# A nanobody against a Pseudoalteromonas FHA domain-containing protein

The starting design is a 122-residue nanobody that sits against the strands of its target, an FHA domain-containing protein from Pseudoalteromonas, using all three CDRs and part of its framework.

Target sequence: MAHLLLAQTNDHILLKPLHRFGRAQDEVDTQVFGIEISRHHAVIVWTGEQWMLKDISKNGVFVNQVKISPEVDTVLSLGDVITFSDLHPHSFVVSSLAPPKQSG

Starting nanobody: EVQLVESGGGVVQPGGSLRLSCAASGFTISDHYMYWYRQAAGIERELIASINDDSSADYVDSVKGRFTISRDNSENTMYLQMNSLRAEDTGLYYCASARISGWIQSRNSNYWGQGTLVTVSS

The two are predicted to dock like this:
């Protein structure tokens, strides 16, 4: 399964084919805490060929300490470090890019 | 006691090959994600390859096509075949593992080896 590792706690986050990140617990797949985190902050999606990250936040999404363009799909690579706000509390490392299992 | 032990490092000329092994004890790798990291002098440890429980593998661009990660669950061992080695591949190589706990967020019990040194020099 494609997954991220949360750098501070080493939690595994298994990626759904459409995986939502944000502060709104009931409306996302992975809750991200912080006053600077939008209720719907980012989406990681499987396009059928690759994993893409989209910033839909007010305060930005960073990949390897570089702010990505809002609303623009960014291709994820193994080892990419994603942060949704301050680097230390919310760093997520792309640790597998395996395609989703085909549904039966 | 949980242990990961790397072996197979050594000195090799550019263009050469090495095969690294990561032997696990105290747990079975069959239900773990497995990883190779490397650390060059003065640089942070970097993830270079990963392998899932179904043997699906991913690589960073700098090693793709040259390195092959594999696992042998019956020997409880993971491997890294390194071909076409370059000077920039010099460093300490670490194996790591993380238990698979489902498809939802879960606390990861990472295990790490001590590292095996690879030196690529003329």
């Amino acid at each position: 399964m494609a997954h991220l590792l949360l750098a501070q706690t080493n939690d595994h986050i298994l990626l759904k084919p459409l995986h939502r990140f944000g502060r709104a617990q009931d409306e996302v797949d992975t809750q991200v805490f912080g006053i600077e985190i939008s209720r719907h902050h980012a989406v990681i999606v499987w396009t059928g060929e690759q994993w893409m990250l989209k910033d839909i936040s007010k305060n930005g999404v960073f990949v390897n300490q570089v702010k990505i363009s809002p609303e623009v799909d960014t291709v994820l690579s193994l080892g990419d470090v994603i942060t949704f706000s301050d680097l230390h509390p919310h760093s997520f490392v792309v640790s597998s890019l395996a395609p989703p299992k085909q549904s039966g | 006691e949980v242990q990961l032990v790397e072996s197979g490092g050594g000195v090799v000329q550019p263009g050469g090959s090495l095969r690294l092994s990561c032997a696990a004890s105290g747990f079975t790798i069959s239900d773990h994600y497995m990883y190779w990291y490397r650390q060059a002098a003065g640089i942070e440890r970097e993830l270079i390859a990963s392998i899932n429980d179904d043997s699906s593998a991913d690589y960073v661009d700098s090693v793709k096509g040259r390195f092959t990660i594999s696992r042998d669950n019956s020997e409880n061992t993971m491997y890294l075949q390194m071909n076409s080695l370059r000077a920039e591949d010099t460093g300490l190589y670490y194996c790591a593992s993380a238990r698979i706990s489902g498809w939802i967020q879960s606390r990861n019990s990472n295990y790490w080896g001590q590292g095996t040194l690879v030196t690529v020099s003329s």

Numbering runs sequentially along each chain, without an antibody scheme. In CDR1, Tyr33 lies against target His3, His12 and Leu14, while Tyr35 hydrogen-bonds to both histidines. CDR2 follows target Ser95 to Leu97, and framework Leu47 and Val60 rest on target Leu78. CDR3 runs beside target Asn10 to Ile13.

Every structure here is a prediction, and every binding outcome is inferred from those models rather than measured. Each step modifies the parent sequence, meaning the best design so far.

## Step 1: asparagine 52 to leucine, glutamine 105 to arginine

This variant is predicted to bind far more weakly than the parent sequence. Asn52 loses the amide that bonds to target Ser96, and Gln105 the one that bonds to target Asp11. The model finds no reliable pose, and either substitution could be responsible.

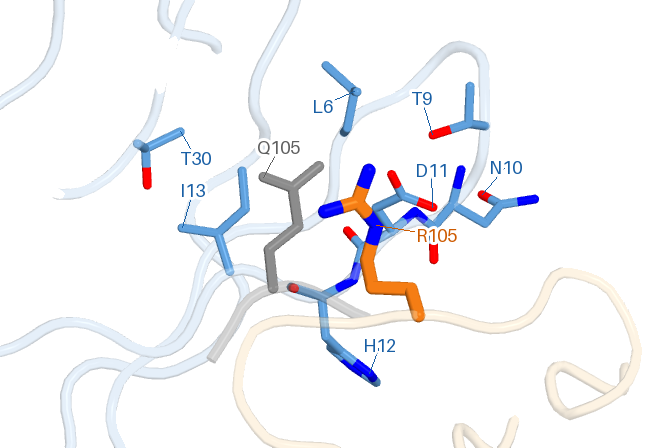
Glutamine 105 to arginine, overlaid on the parent pose, with the old side chain gray, the new one orange and target residues, including Asp11 and Ile13, blue. In every panel, a dashed line is a polar contact in that particular model; the text follows the consensus of the predictions, so the two can differ.

## Step 2: tyrosine 35 to phenylalanine, arginine 107 to tyrosine

The predicted effect is strongly negative. Phenylalanine lacks the hydroxyl that links Tyr35 to target His3 and His12, and tyrosine cannot reproduce the salt bridge from Arg107 to target Asp11. The variant has no dependable placement, and the two effects cannot be separated.

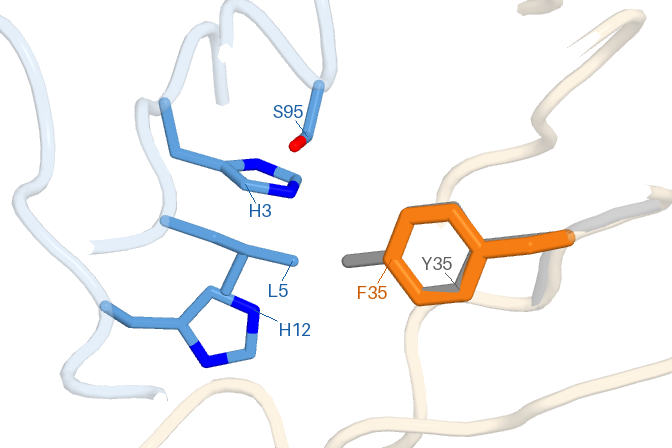
Tyrosine 35 to phenylalanine on the parent pose, near target His3 and His12.

## Step 3: tyrosine 35 to arginine, serine 56 to threonine

Together these are predicted to be severely damaging. No convincing complex emerges. Ser56 only grazes target Ala98, so suspicion falls on position 35, where a flexible cation replaces a ring seated against target His3.

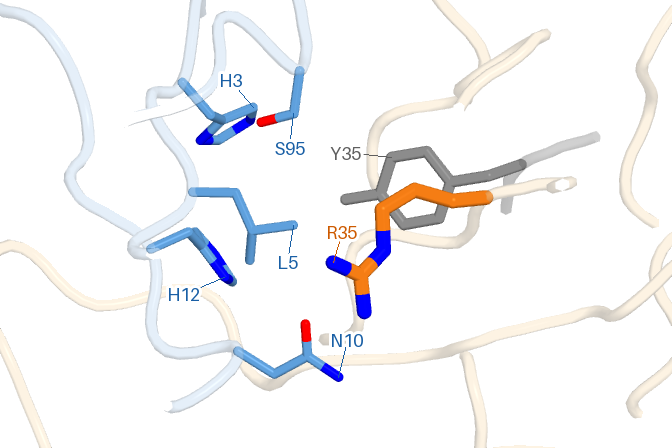
Tyrosine 35 to arginine beside target His3, Leu5 and His12.

## Step 4: tyrosine 33 to arginine

This substitution alone is predicted to weaken binding greatly. Tyr33 offers a broad aromatic face to target His3, His12 and Leu14, and with arginine the pose becomes uncertain. The patch probably prefers a ring to a charged chain that is costly to desolvate.

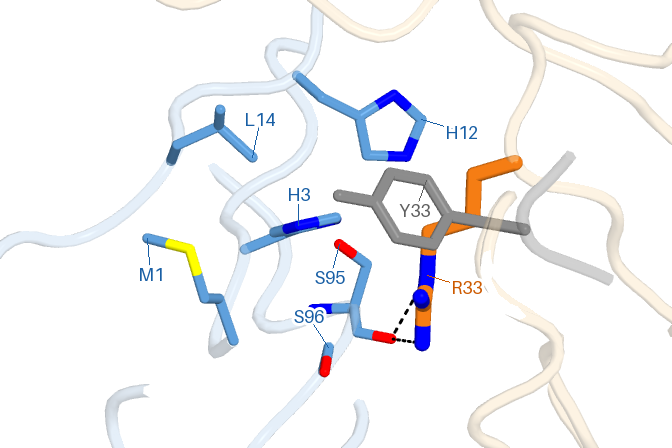
Tyrosine 33 to arginine among target His3, His12 and Leu14.

## Step 5: asparagine 52 to aspartate

Predicted binding falls sharply. Asn52 hydrogen-bonds to target Ser96, whereas the aspartate variant cannot be placed reliably. The side chains are nearly identical in shape, which suggests that the site needs the amide's hydrogen-bond donor or tolerates negative charge poorly.

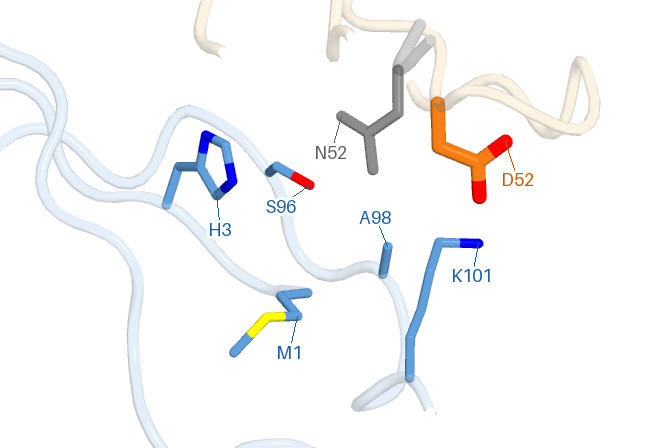
Asparagine 52 to aspartate near target Ser96 and Ala98.

## Step 6: tryptophan 103 to aspartate, asparagine 110 to leucine

The pair is predicted to bind more tightly, and both substitutions enter the parent sequence. Position 103 only brushes target Leu14, before and after. Leu110 gives up asparagine's hydrogen bond and packing with target Asn10 for glancing contact with Leu5 and His12, and binder Tyr33 slips off Leu14. These contacts do not explain the gain.

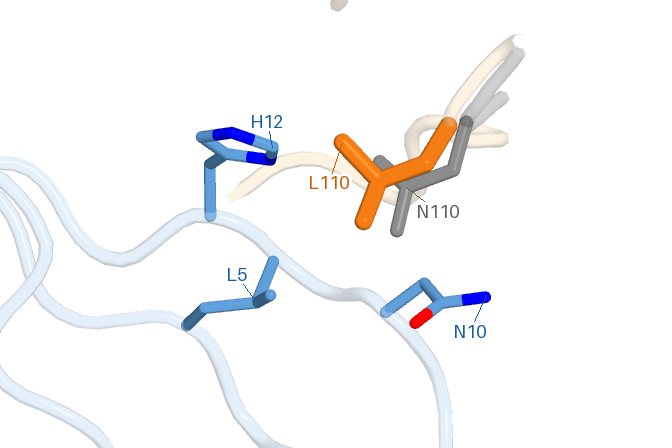
Asparagine 110 to leucine beside target Leu5, Asn10 and His12.

## Step 7: alanine 98 to histidine, isoleucine 104 to tryptophan

Against the new parent sequence, the predicted effect is heavily negative. Binder Ala98 just reaches target His12, while Ile104 pairs its backbone with target Leu14 and leans on Lys16. Both replacements are bulkier, so crowding is plausible, though there is no trustworthy pose to check.

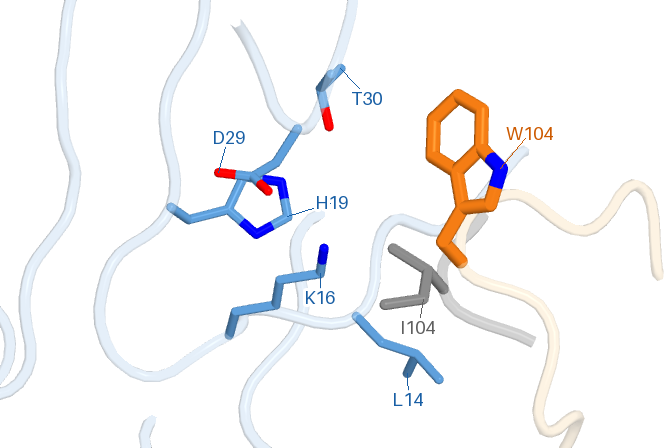
Isoleucine 104 to tryptophan near target Leu14, Lys16 and His19.

## Step 8: aspartate 54 to glutamine, aspartate 58 to arginine

The nanobody is predicted to bind much more weakly. Asp54 is marginal, near target Lys101, but Asp58 fits against target Leu78 and Leu97 and hydrogen-bonds to the Leu97 backbone. Arginine's side chain cannot accept such a bond, which may be why the model fails to settle.

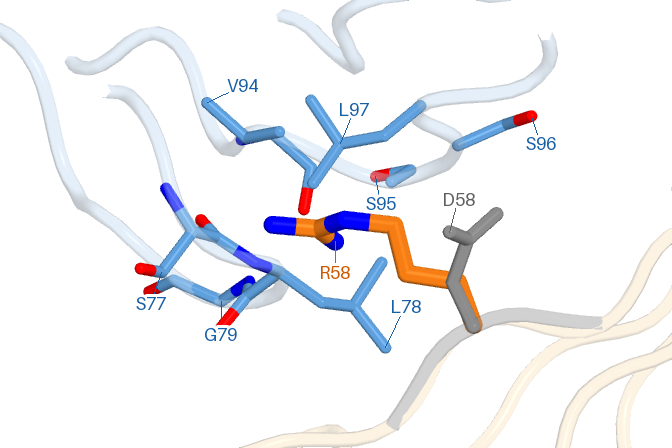
Aspartate 58 to arginine on the parent pose, near target Leu78 and Leu97.

## Step 9: serine 50 to valine, arginine 107 to leucine

These substitutions are predicted to be damaging. Val50 trades a hydrogen bond to the target Ser95 backbone for packing against Leu78. Leu107 lies on target His12, whereas the parent's arginine engages Thr9 and Asp11. Binder Tyr33 also shifts from His12 to target Met1, and Gln105 lets go of Asp11 and Ile13. The new contacts apparently do not repay this wider rearrangement.

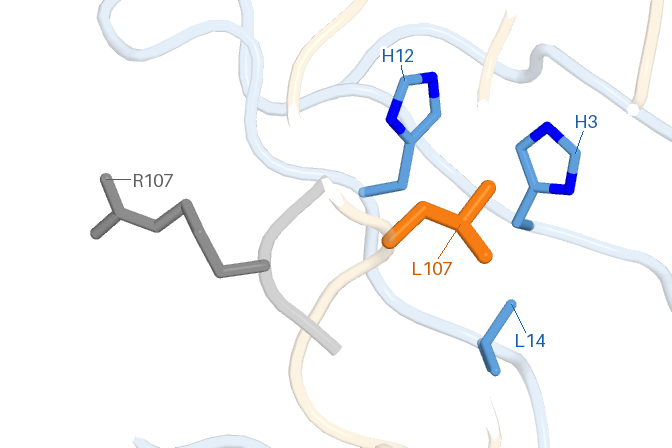
Arginine 107 to leucine near target His3, His12 and Leu14, with the parent overlaid on the variant's pose.

## Step 10: asparagine 52 to phenylalanine

A large loss of binding is predicted. The hydrogen bond to target Ser96 is no longer possible, and no credible pose remains. Since both a similarly sized acid and a large ring fare badly here, the neutral amide itself seems to matter.

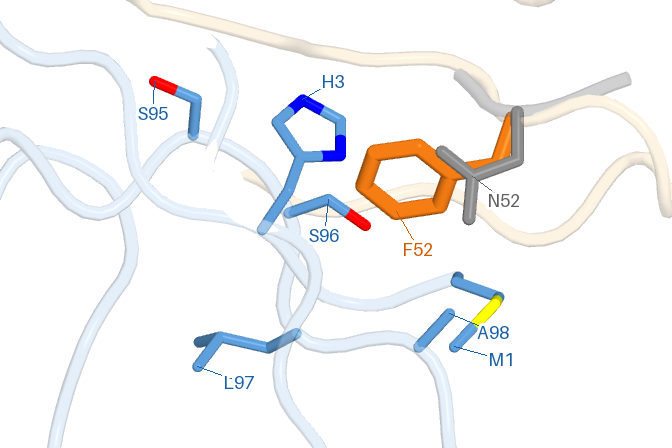
Asparagine 52 to phenylalanine on the parent pose, near target His3 and Ser96.

## Step 11: serine 106 to arginine, arginine 107 to glycine

The variant is predicted to bind more weakly. Neither new residue keeps a steady contact, and two backbone pairings disappear: binder 106 with target His12, and binder 104 with target Leu14. Gln105 also loses its bond to Asp11. Glycine may loosen this stretch of CDR3, and extra packing by binder Tyr33 and Leu110 does not compensate.

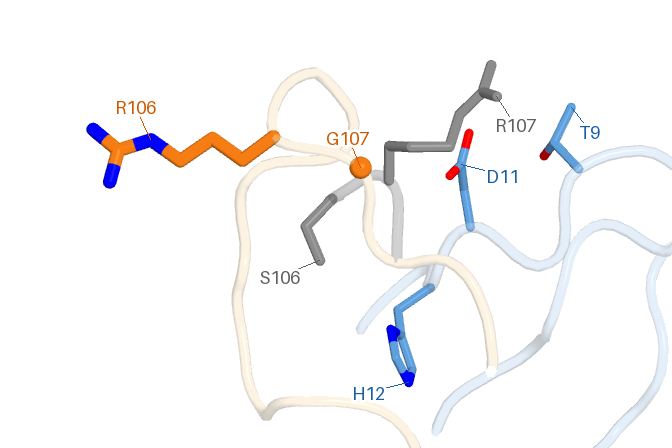
Serine 106 to arginine and arginine 107 to glycine beside target Thr9, Asp11 and His12.

## Step 12: serine 55 to glycine, arginine 107 to proline

This combination is predicted to be advantageous, and both changes carry forward. Position 55 has no consistent target contact in either form. Pro107 merely skims target Asp11, giving up the salt bridge and the Thr9 contacts, while binder Leu110 settles against target Leu5 and Asn10. The salt bridge is therefore dispensable in this setting. Proline may hold the loop in a useful shape that glycine, leucine and tyrosine do not, although Gly55 could also contribute.

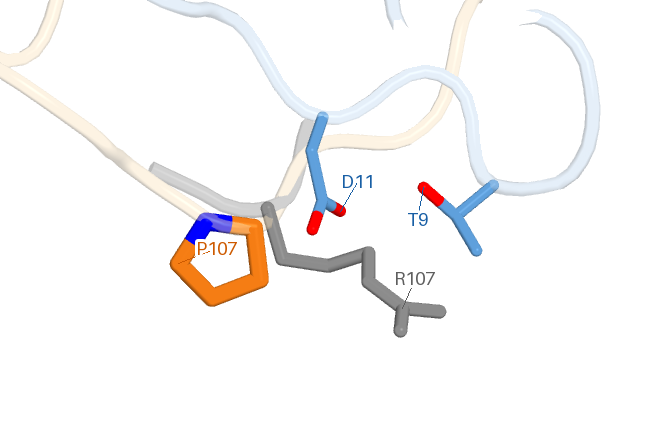
Arginine 107 to proline near target Thr9 and Asp11.

## Step 13: serine 56 to arginine, aspartate 58 to glycine

Binding is predicted to be far weaker than for the updated parent sequence. Glycine removes the side chain that meets target Leu78 and Leu97, while arginine adds bulk and charge near target Ala98. Either could account for the poorly defined complex.

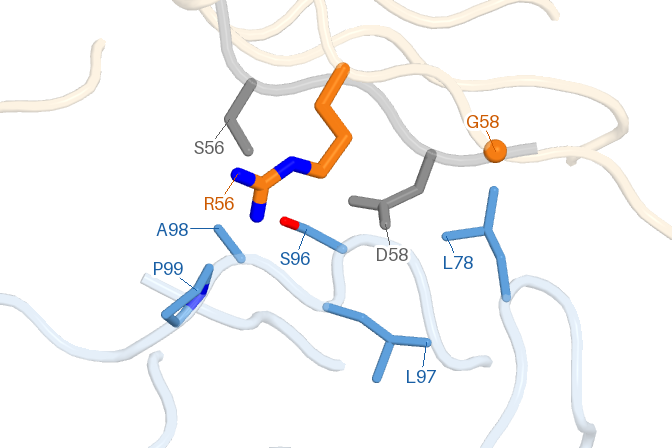
Serine 56 to arginine and aspartate 58 to glycine near target Leu78, Leu97 and Ala98.

## Step 14: aspartate 58 to asparagine, asparagine 108 to alanine

The pair is predicted to be very damaging. Asparagine keeps the size of Asp58 but may accept the backbone hydrogen bond from target Leu97 less well. Alanine removes the amide of Asn108, a residue that bonds to and rests against target His12 in the parent. The pose is unreliable, and neither change is isolated.

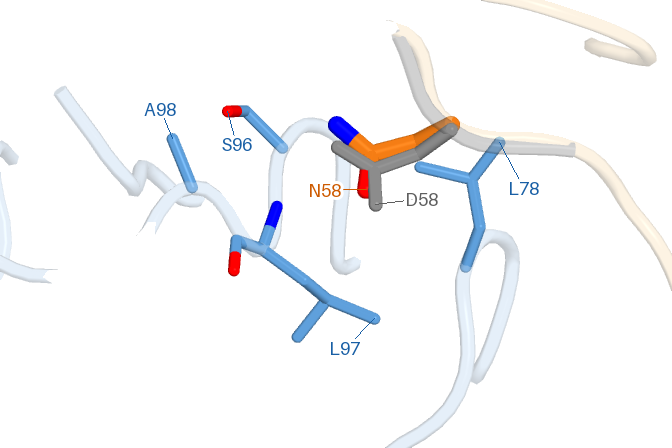
Aspartate 58 to asparagine on the parent pose, beside target Leu78 and Leu97.

## Step 15: glutamine 105 to tyrosine

The predicted effect is positive, and Tyr105 joins the parent sequence. By this stage Gln105 only lies against target Ile13. Tyrosine keeps that contact and adds both packing and a hydrogen bond with target Asp11, although binder Leu110 eases off Leu5. The gain belongs to this single substitution, probably because a ring with a hydroxyl can serve a hydrophobic and an acidic neighbour at once.

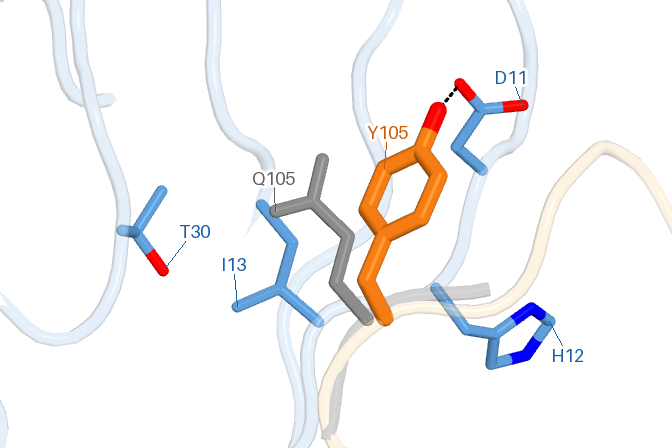
Glutamine 105 to tyrosine beside target Asp11 and Ile13.

## Step 16: isoleucine 104 to asparagine, serine 106 to histidine

Weaker binding is predicted, so the parent sequence stands. Both backbone pairings survive, and binder His106 and Asn108 gain packing against target His12. However, position 104 no longer touches target Lys16, and binder Ser109 loses its hydrogen bond to His12. Side chains thus seem to matter here even when the backbone register holds.

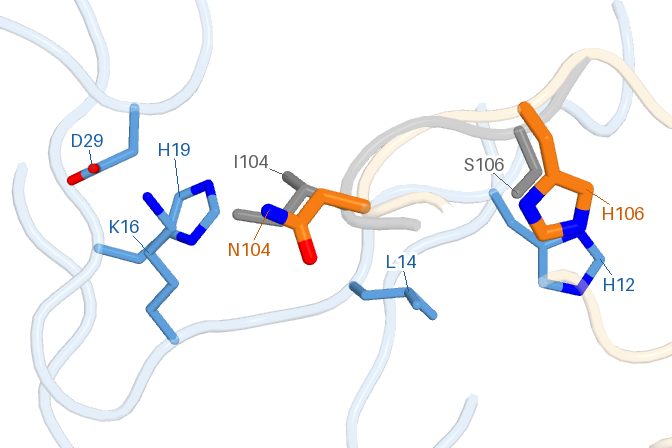
Isoleucine 104 to asparagine and serine 106 to histidine near target His12, Leu14 and Lys16.

## The resulting design

The best design overall comes from step 15 and differs from the start by Gly55, Asp103, Tyr105, Pro107 and Leu110. It is predicted to bind far more tightly than the starting nanobody, with moderate confidence in the modelled interface.

Final nanobody: EVQLVESGGGVVQPGGSLRLSCAASGFTISDHYMYWYRQAAGIERELIASINDDGSADYVDSVKGRFTISRDNSENTMYLQMNSLRAEDTGLYYCASARISGDIYSPNSLYWGQGTLVTVSS

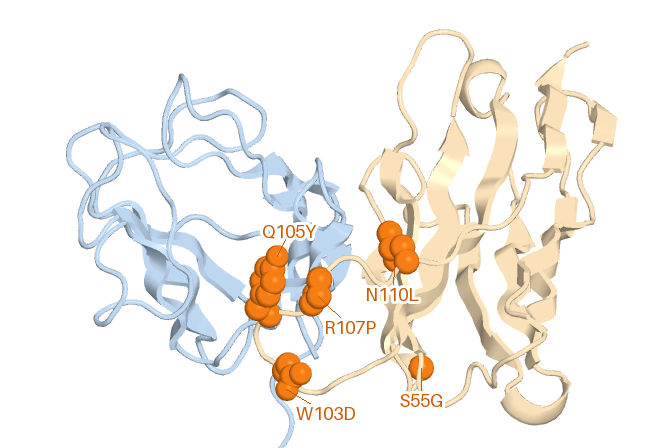
The final complex, with the target pale blue, the nanobody pale orange and side chains that differ from the start as orange spheres.

## What this target wants from a binder

The predictions favor aromatic side chains over target His3 and His12, with Tyr33 for packing and, less directly tested, Tyr35 for hydrogen bonding. Along target Ser95 to Leu97 they favor the short polar residues Ser50, Asn52 and Asp58, with the clearest evidence for the amide at 52. Hydrophobic Leu47 and Val60 cover target Leu78, though neither is varied.

In CDR3, the models prefer backbone pairing from binder 104 and 106 to target Leu14 and His12, with tyrosine at 105 spanning Asp11 and Ile13. Hydrophobic residues at 104 and 110 and proline at 107 also appear suitable, on the evidence of paired substitutions only.

The predictions argue against arginine at 33 and aspartate or phenylalanine at 52. More tentatively, they disfavor replacing Tyr35 or Asp58, adding bulk at binder 98 and 104, and loosening the CDR3 stretch that pairs with the target strand.